# Mutations in an antibody Fv against a CbrC family protein

The target was a CbrC family protein from Pectobacteriaceae: MPNPFTASWSRSGNLLCHGNWIIHYQGRVFELPEKYREQHLGTLGIYSVIDPDDELYRDGLDEDDWILENVDWLADCFELHQVPIEECYFRFFYQAVNPQDWRCTSCAGCM

The starting Fv, numbered sequentially along each chain, was: VH: QVQLVQSGAEVKKPGASVKVSCKAFGYTFTFSIIHWVRQAPGQGLEWVGWILLLIRLKKYAQKFQGRVTMTRDTSISTAYMELSRLRSDDTAVYYCAREIRGRPDDQIWGQGTMVTVSS VL: DIQMTQSPSSVSASVGDRVTIACRASESINTELNWYQQRPGKAPQLLIYAASNLASGVPSRFSGSGSGTDFTLTINSLQPEDFATYYCQQHKSLLYTFGGGTKLEIK

Computed backbone of the complex, before any changes:
């Protein structure tokens, strides 16, 4: 089954730190809570810009750890956007966000 | 008002299975993590695993992988731990404990279930 | 797995004494450490969370300190009801582990 979520970041290049998440579920807008819209979500992706074996992985979370830390607020979003409250959809969400999560943390010089 | 009530003591033979229940009262069951912890007679506490009840996400201690299964039935607010291929060294009191994420001081423990494995 | 080592395994003390119990983790757990009290025949009860925060209803004579790998639980002015076994437990890893326990006996 293809991932029903798509996630992207609204900015690129030297404007990355001025961006926000753009997320869809089955083509419909999936809104994050205000406090998460303009920051990384803490997946392993925050460290995978250059080298996936980077020793700076200590703050990014793998799928299981991330879901445990974020299940409460994400379940509220799922309910609001009519996403099933099931393990596989939480994994789909992580898998959509993870490849993009580095974008906010890569703006060293929001220059 | 908020409590966890566990099933009664069990006596089993080696090679059998046991299923311990943990029924929740006085709160919304699915927003919690249930831990299972055991204590052999005269010994310390040993973590067996946890289950996140909302989505059934689980982790088991390595020594129990392949022998333990944690489940729940939301319609009766009950979590279960099943341990198979019992050995005499599985004799212990088995506790369930509730944790709510974001409320680290809000823990409730069940009364414990004695499981005795003897030939 | 993160190994938790408690010391001492038992301690005898008098009412009014100050008692200190140590817990060491095999790798850094930041402050993700709980302390539990278990009275004979009872389930454990949370005493301290996040290394230093008292759980609700816990008397102020209890305190916790430490970060990284070395942690302590201190009981100031020991009371008769403090006769119990104390456990540390890390939750930095999703594979939780307990220390071996410290039995506090009153002289």
């Amino acid at each position: 089954m293809p991932n029903p979520f798509t996630a992207s970041w609204s900015r690129s290049g030297n404007l990355l730190c001025h961006g926000n998440w753009i997320i869809h579920y089955q083509g419909r807008v999936f809104e994050l809570p205000e406090k998460y819209r303009e920051q990384h979500l803490g997946t392993l992706g925050i460290y995978s810009v250059i080298d996936p074996d980077d020793e700076l992985y200590r703050d990014g979370l793998d799928e299981d750890d991330w879901i445990l830390e974020n299940v409460d607020w994400l379940a509220d979003c799922f309910e609001l956007h009519q996403v099933p409250i099931e393990e596989c959809y939480f994994r789909f969400f992580y898998q959509a966000v993870n490849p993009q999560d580095w974008r906010c943390t890569s703006c060293a010089g929001c220059m | 008002q908020v409590q966890l009530v566990q099933s009664g003591a069990e006596v089993k033979k080696p090679g059998a299975s046991v299923k311990v229940s943990c029924k929740a009262f006085g709160y919304t069951f699915t927003f919690s993590i249930i831990h299972w912890v055991r204590q052999a007679p005269g010994q310390g506490l040993e973590w067996v695993g946890w289950i996140l009840l909302l989505i059934r996400l689980k982790k088991y201690a390595q020594k129990f992988q392949g022998r333990v299964t944690m489940t729940r039935d939301t319609s009766i607010s009950t979590a279960y731990m099943e341990l198979s291929r019992l050995r005499s060294d599985d004799t212990a009191v088995y506790y369930c404990a509730r944790e709510i994420r974001g409320r680290p001081d809000d823990q409730i423990w069940g009364q414990g279930t004695m499981v005795t494995v003897s030939s | 797995d993160i190994q938790m080592t408690q010391s001492p395994s038992s301690v005898s003390a008098s009412v009014g004494d100050r008692v200190t119990i140590a817990c060491r983790a095999s790798e850094s757990i930041n402050t993700e450490l709980n302390w539990y009290q278990q009275r004979p025949g009872k389930a454990p009860q949370l005493l301290i969370y996040a290394a230093s925060n008292l759980a609700s209803g816990v008397p102020s004579r209890f305190s916790g300190s430490g970060s990284g790998t070395d942690f302590t639980l201190t009981i100031n002015s020991l009371q008769p009801e403090d006769f119990a076994t104390y456990y540390c437990q890390q939750h930095k890893s999703l594979l939780y582990t307990f220390g071996g326990g410290t039995k506090l006996e009153i002289k």

All structures and outcomes here came from computational models, and none was checked in the laboratory.

## Heavy-chain Thr30Arg

We begin in CDR-H1, where Thr30, which had no consistent contact with the target, became arginine. The modelled interface improved, and this design became the parent sequence, the one on which further mutations were made.

Arg30 formed salt bridges with Asp76 and Glu79 on a target helix, probably because it offered both the reach and the positive charge that threonine lacked. Heavy-chain Phe31 also settled against target Asp72, while heavy-chain Arg101 stopped packing against target Glu69.

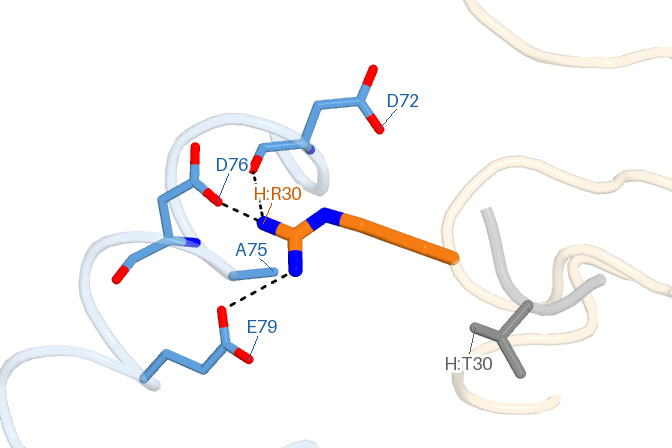
Heavy-chain Thr30Arg, with the old side chain in gray, the new one in orange, and target Asp72, Ala75, Asp76 and Glu79 in blue. Throughout, dashed lines are the polar contacts of just the one model drawn; the text follows the consensus of the predictions, so the two can differ.

## Heavy-chain Arg30Phe

That arginine, paired with target Asp76 and Glu79, was then exchanged for phenylalanine. The design was far inferior by the score, so Arg30 stayed.

The Fv could no longer be placed reliably on the target. We can only infer the reason, but an uncharged ring has no way to replace salt bridges to an acidic patch.

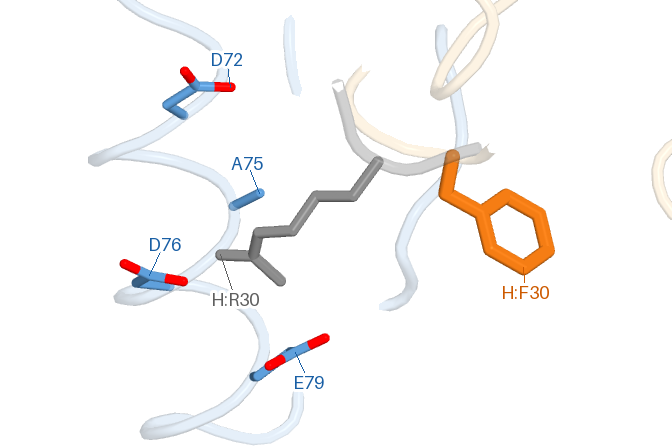
Heavy-chain Arg30Phe beside target Asp72, Ala75, Asp76 and Glu79.

## Heavy-chain Leu57Tyr

Over in CDR-H2, Leu57 rested against target Ile67. What did tyrosine do there? It was predicted to weaken binding greatly, and it was dropped.

No dependable binding geometry emerged. Perhaps the broad, rigid ring did not fit a space suited to an aliphatic side chain.

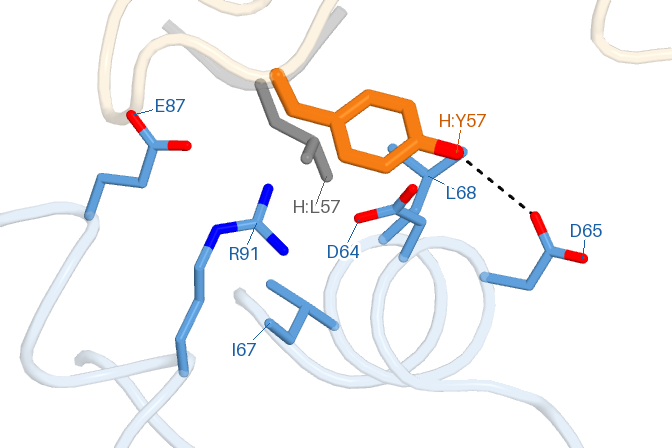
Heavy-chain Leu57Tyr among target Asp64, Asp65, Ile67, Leu68, Glu87 and Arg91.

## Heavy-chain Gly102Lys

In CDR-H3, lysine replaced Gly102, which made no lasting target contact. This design was expected to be a stronger binder, and Lys102 joined Arg30 in the parent sequence.

The lysine only grazed target Glu69 and Asp72, while heavy-chain Leu52 gained packing against target Leu68 relative to the previous parent. Such light contact explains little, though a positive charge near two carboxylates may help even without a fixed salt bridge.

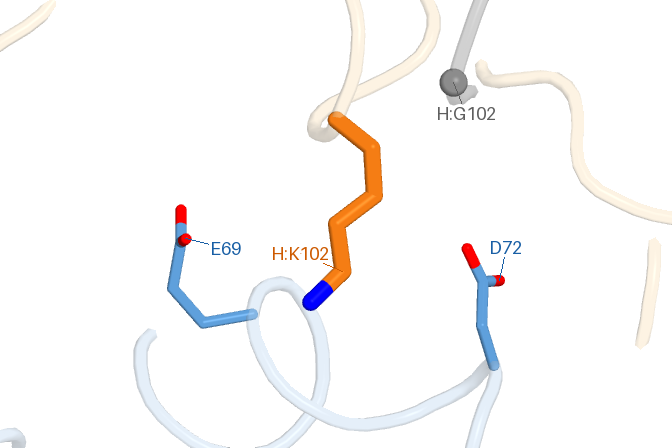
Heavy-chain Gly102Lys with target Glu69 and Asp72.

## Heavy-chain Leu52Thr

Leu52 lay against target Leu68 and Val71, and this design put threonine in its place. The modelled interface deteriorated sharply, and the parent sequence kept leucine.

The complex was too uncertain for its contacts to be read. A shorter, more polar side chain probably failed to cover those hydrophobic residues.

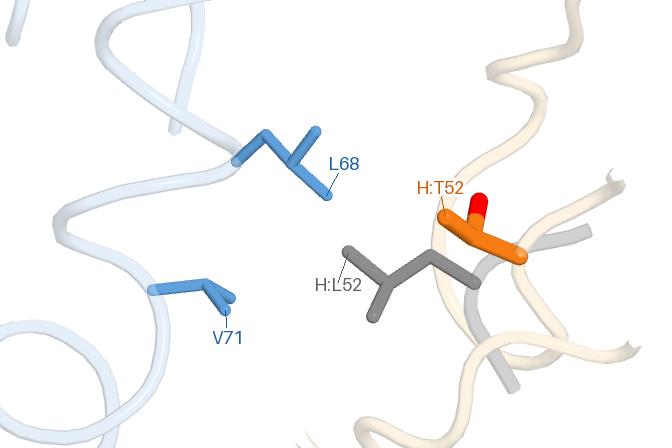
Heavy-chain Leu52Thr next to target Leu68 and Val71.

## Heavy-chain Lys59Asn

Now consider Lys59, which both leaned on target Asp64 and formed a salt bridge with it. With asparagine there, the design was expected to be a much weaker binder and was set aside.

Asn59 hardly reached Asp64. Heavy-chain Arg101 regained its packing against target Glu69, but that apparently could not make up for the missing charge pair.

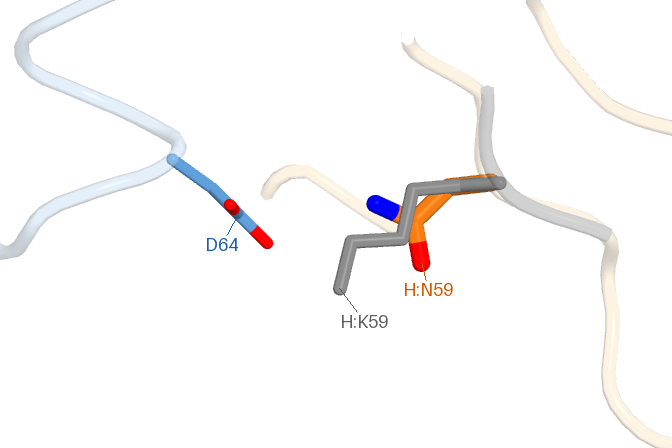
Heavy-chain Lys59Asn and target Asp64.

## Heavy-chain Phe31Ser

Back in CDR-H1, Phe31, whose ring sat against target Asp72, became serine. By the score, the design was about level with the parent sequence, which stayed as it was.

Serine still contacted Asp72, and heavy-chain Arg101 picked up packing against target Glu69. The large ring thus seemed dispensable beside this charged residue.

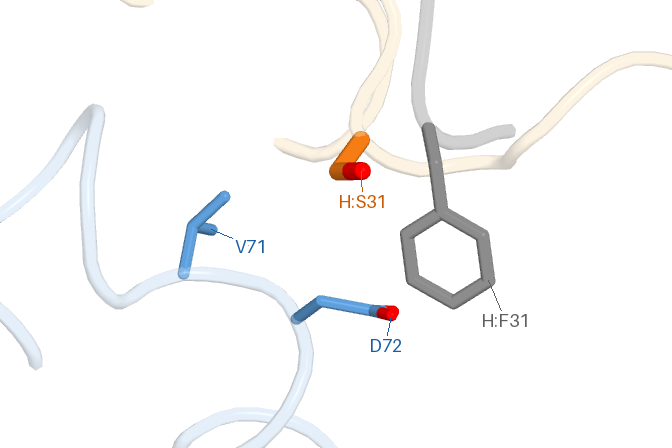
Heavy-chain Phe31Ser near target Val71 and Asp72.

## Heavy-chain Ile55Asn

Ile55 in CDR-H2 nestled among target Ile85, Glu86, Glu87 and Phe90, where a loop runs into a helix. Changing it to asparagine was predicted to weaken binding severely, so isoleucine remained.

There was no trustworthy model of the complex. Asparagine is similar in size, which suggests that its polar amide was a poor partner for Ile85 and Phe90.

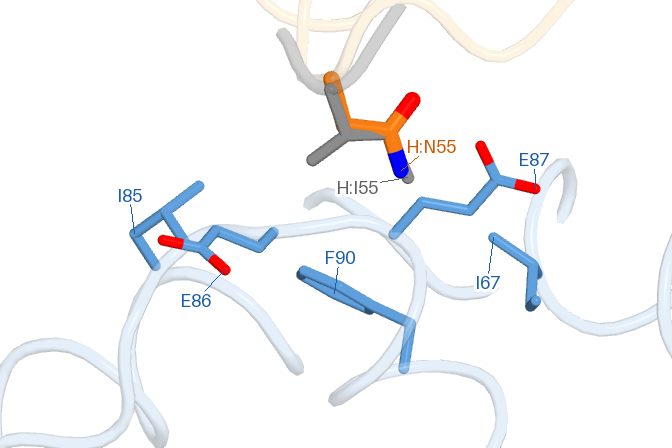
Heavy-chain Ile55Asn, laid onto the parent's pose, with target Ile67, Ile85, Glu86, Glu87 and Phe90.

## Heavy-chain Ile55Ala

The same isoleucine, with the same neighbours, was next shortened to alanine. This design was markedly inferior by the score and was not kept.

Again the placement was unreliable. Being nonpolar was apparently not enough, since a lone methyl group would leave most of the isoleucine's space empty.

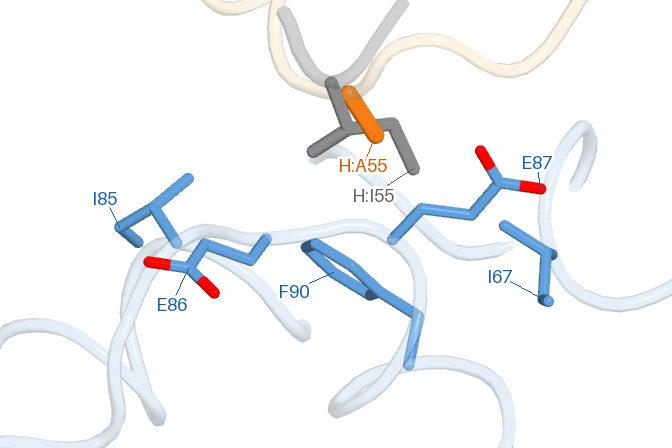
Heavy-chain Ile55Ala with target Ile67, Ile85, Glu86, Glu87 and Phe90.

## Heavy-chain Phe31Thr

Phe31, still against target Asp72, was now replaced by threonine. The design was superior by the score, and Thr31 entered the parent sequence.

Threonine kept the contact, but notice its neighbour: heavy-chain Arg30 added a salt bridge to Asp72 and a hydrogen bond to that residue's backbone. Serine had not produced these, so removing the ring cannot be the whole story. Threonine's compact, branched shape may have helped position the loop.

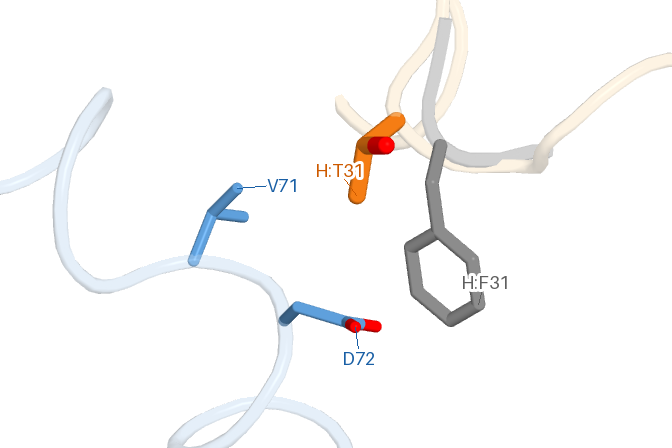
Heavy-chain Phe31Thr near target Val71 and Asp72.

## Heavy-chain Leu57Met

By this point Leu57 touched target Ile67, Leu68 and Glu87. Substituting methionine was predicted to strengthen binding, and the mutation was carried forward.

Met57 kept Leu68 and Glu87 and traded Ile67 for target Asp64, while heavy-chain Ile55 reached target Val71. There were costs: heavy-chain Arg101 lost its salt bridge to target Glu69, heavy-chain Lys59 its packing against Asp64, and light-chain Leu94 its contact with target Asp65. A flexible, unbranched chain plausibly adapted to this surface better than leucine or the bulky tyrosine.

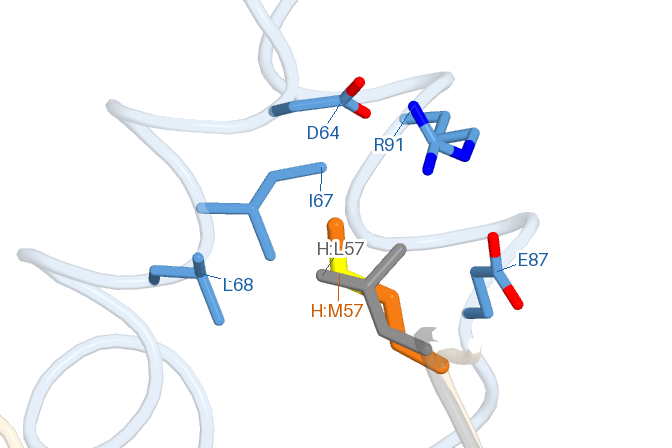
Heavy-chain Leu57Met among target Asp64, Ile67, Leu68, Glu87 and Arg91.

## Heavy-chain Arg56Asn

Next door, Arg56 merely brushed target Glu87. When it became asparagine, predicted binding was essentially unchanged, and the parent sequence retained arginine.

Asn56 brushed Glu87 too, and heavy-chain Ile55 lost contact with target Ile85. This arginine had held no salt bridge, which may be why its charge was expendable.

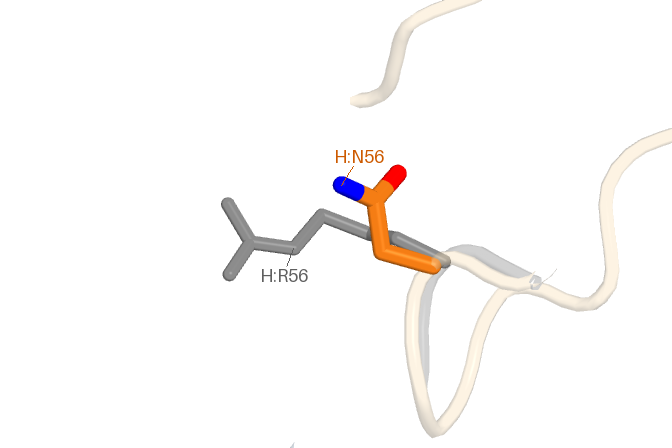
Heavy-chain Arg56Asn, with no target residue near enough to be drawn.

## Heavy-chain Ile55Asp

Ile55, now touching target Val71 as well as Ile85, Glu86, Glu87 and Phe90, was changed to aspartate. A far weaker binder was expected, and the design was discarded.

The model settled on no convincing arrangement. A carboxylate would probably be costly to bury against hydrophobic residues, and the nearby glutamates would tend to repel it.

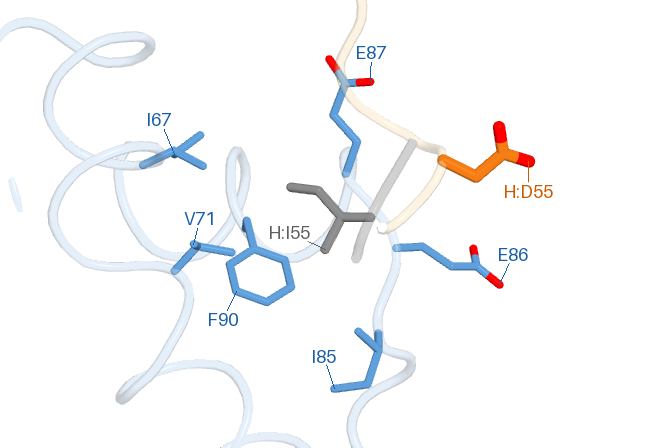
Heavy-chain Ile55Asp, laid onto the parent's pose, with target Ile67, Val71, Ile85, Glu86, Glu87 and Phe90.

## Heavy-chain Leu54Ile

Leu54, in contact with target Ile85, was swapped for its isomer, isoleucine. The modelled interface was about as good as before, and leucine stayed.

Ile54 met the same target residue. This hydrophobic contact seemed indifferent to where the side chain branched.

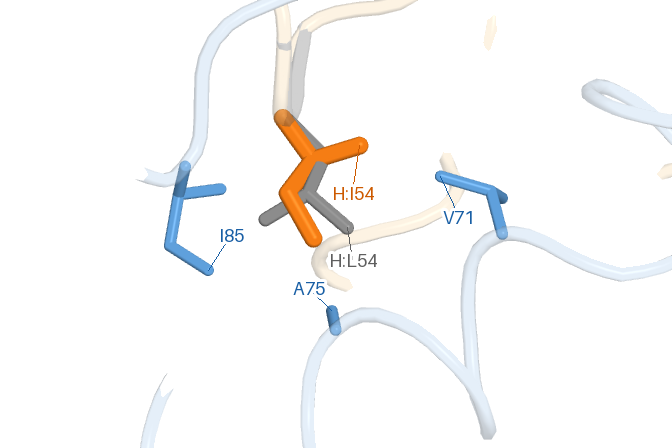
Heavy-chain Leu54Ile beside target Val71, Ala75 and Ile85.

## Heavy-chain Ile55Lys

What about lysine in place of Ile55, amid target Val71, Ile85, Glu86, Glu87 and Phe90? The modelled interface deteriorated greatly, leaving the parent sequence in place.

The Fv shifted, and the packing at position 55 gave way to a backbone hydrogen bond with Glu87. Heavy-chain Arg30, Thr31 and Ile33 gained contacts with target Ile85, Val71 and Leu68, respectively, but Arg30 and Thr31 lost their hold on target Asp72. Even a complementary charge apparently could not substitute for hydrophobic bulk.

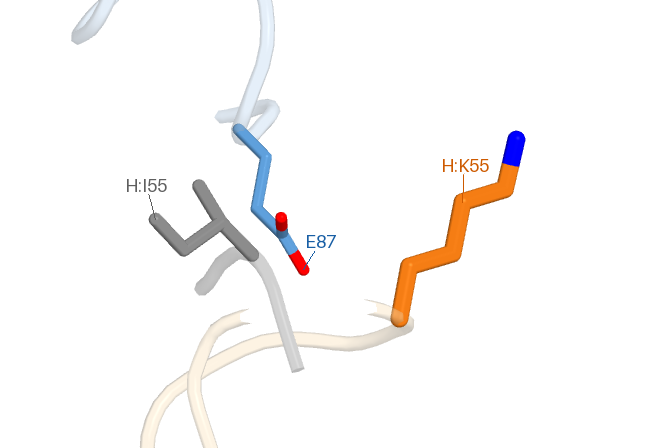
Heavy-chain Ile55Lys with target Glu87, the parent laid onto the new pose.

## Heavy-chain Arg101Met

In CDR-H3, Arg101 by now only lay against target Leu68, and it was changed to methionine. The score scarcely distinguished the two designs, so arginine was retained.

Met101 touched target Leu68 and Val71. Salt bridges also appeared from heavy-chain Arg56 to target Glu86 and from heavy-chain Lys102 to target Glu69. The arginine may have served mainly as a packing residue, though the contacts do not explain why these additions brought no gain.

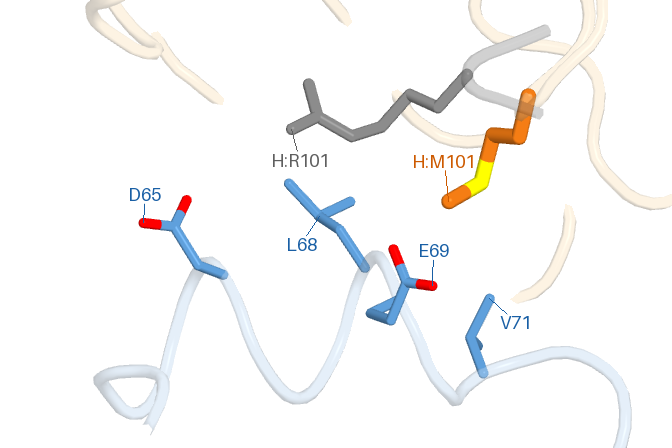
Heavy-chain Arg101Met with target Asp65, Leu68, Glu69 and Val71.

## The resulting sequence

The best design overall carried heavy-chain Thr30Arg/Phe31Thr/Leu57Met/Gly102Lys. It was far superior to the starting Fv by the score, and its interface was modelled with confidence.

Its sequence was: VH: QVQLVQSGAEVKKPGASVKVSCKAFGYTFRTSIIHWVRQAPGQGLEWVGWILLLIRMKKYAQKFQGRVTMTRDTSISTAYMELSRLRSDDTAVYYCAREIRKRPDDQIWGQGTMVTVSS VL: DIQMTQSPSSVSASVGDRVTIACRASESINTELNWYQQRPGKAPQLLIYAASNLASGVPSRFSGSGSGTDFTLTINSLQPEDFATYYCQQHKSLLYTFGGGTKLEIK

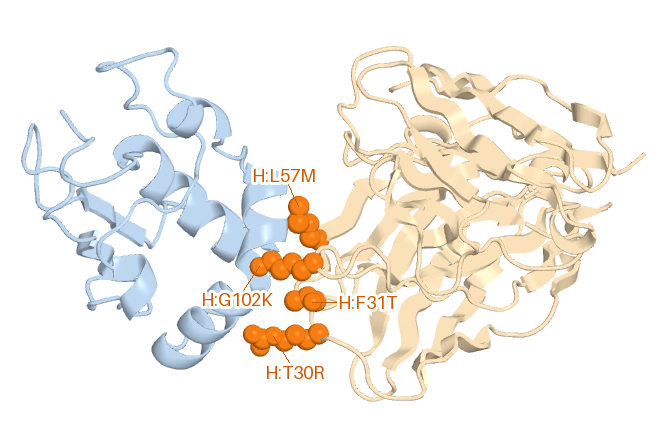
The whole complex, with the target in pale blue, the Fv in pale orange, and the side chains of heavy-chain Thr30Arg/Phe31Thr/Leu57Met/Gly102Lys as orange spheres.

## What the predictions favored

So what did this target want? First, the predictions favored hydrophobic cover for target Leu68, Val71, Ile85 and Phe90, largely from CDR-H2. On the heavy chain, that meant leucine at 52, leucine or isoleucine at 54, isoleucine at 55 and flexible methionine at 57. Heavy-chain Trp50 and light-chain Leu94 also covered Leu68, though neither was varied, and arginine or methionine served at heavy-chain position 101.

Second, they favored long, positive side chains facing the target's acids: heavy-chain Arg30 for Asp72, Asp76 and Glu79, heavy-chain Lys59 for Asp64, and heavy-chain Lys102 for Glu69, whose backbone it hydrogen-bonded in the final model. Beside Arg30, threonine was preferred to serine or phenylalanine.

The heavy-chain changes to avoid, according to the models, were giving up the salt bridges at 30 or 59, putting a small polar residue at 52, and placing a bulky ring at 57. Above all, position 55 tolerated none of the small, polar or charged replacements tried, however acidic its surroundings.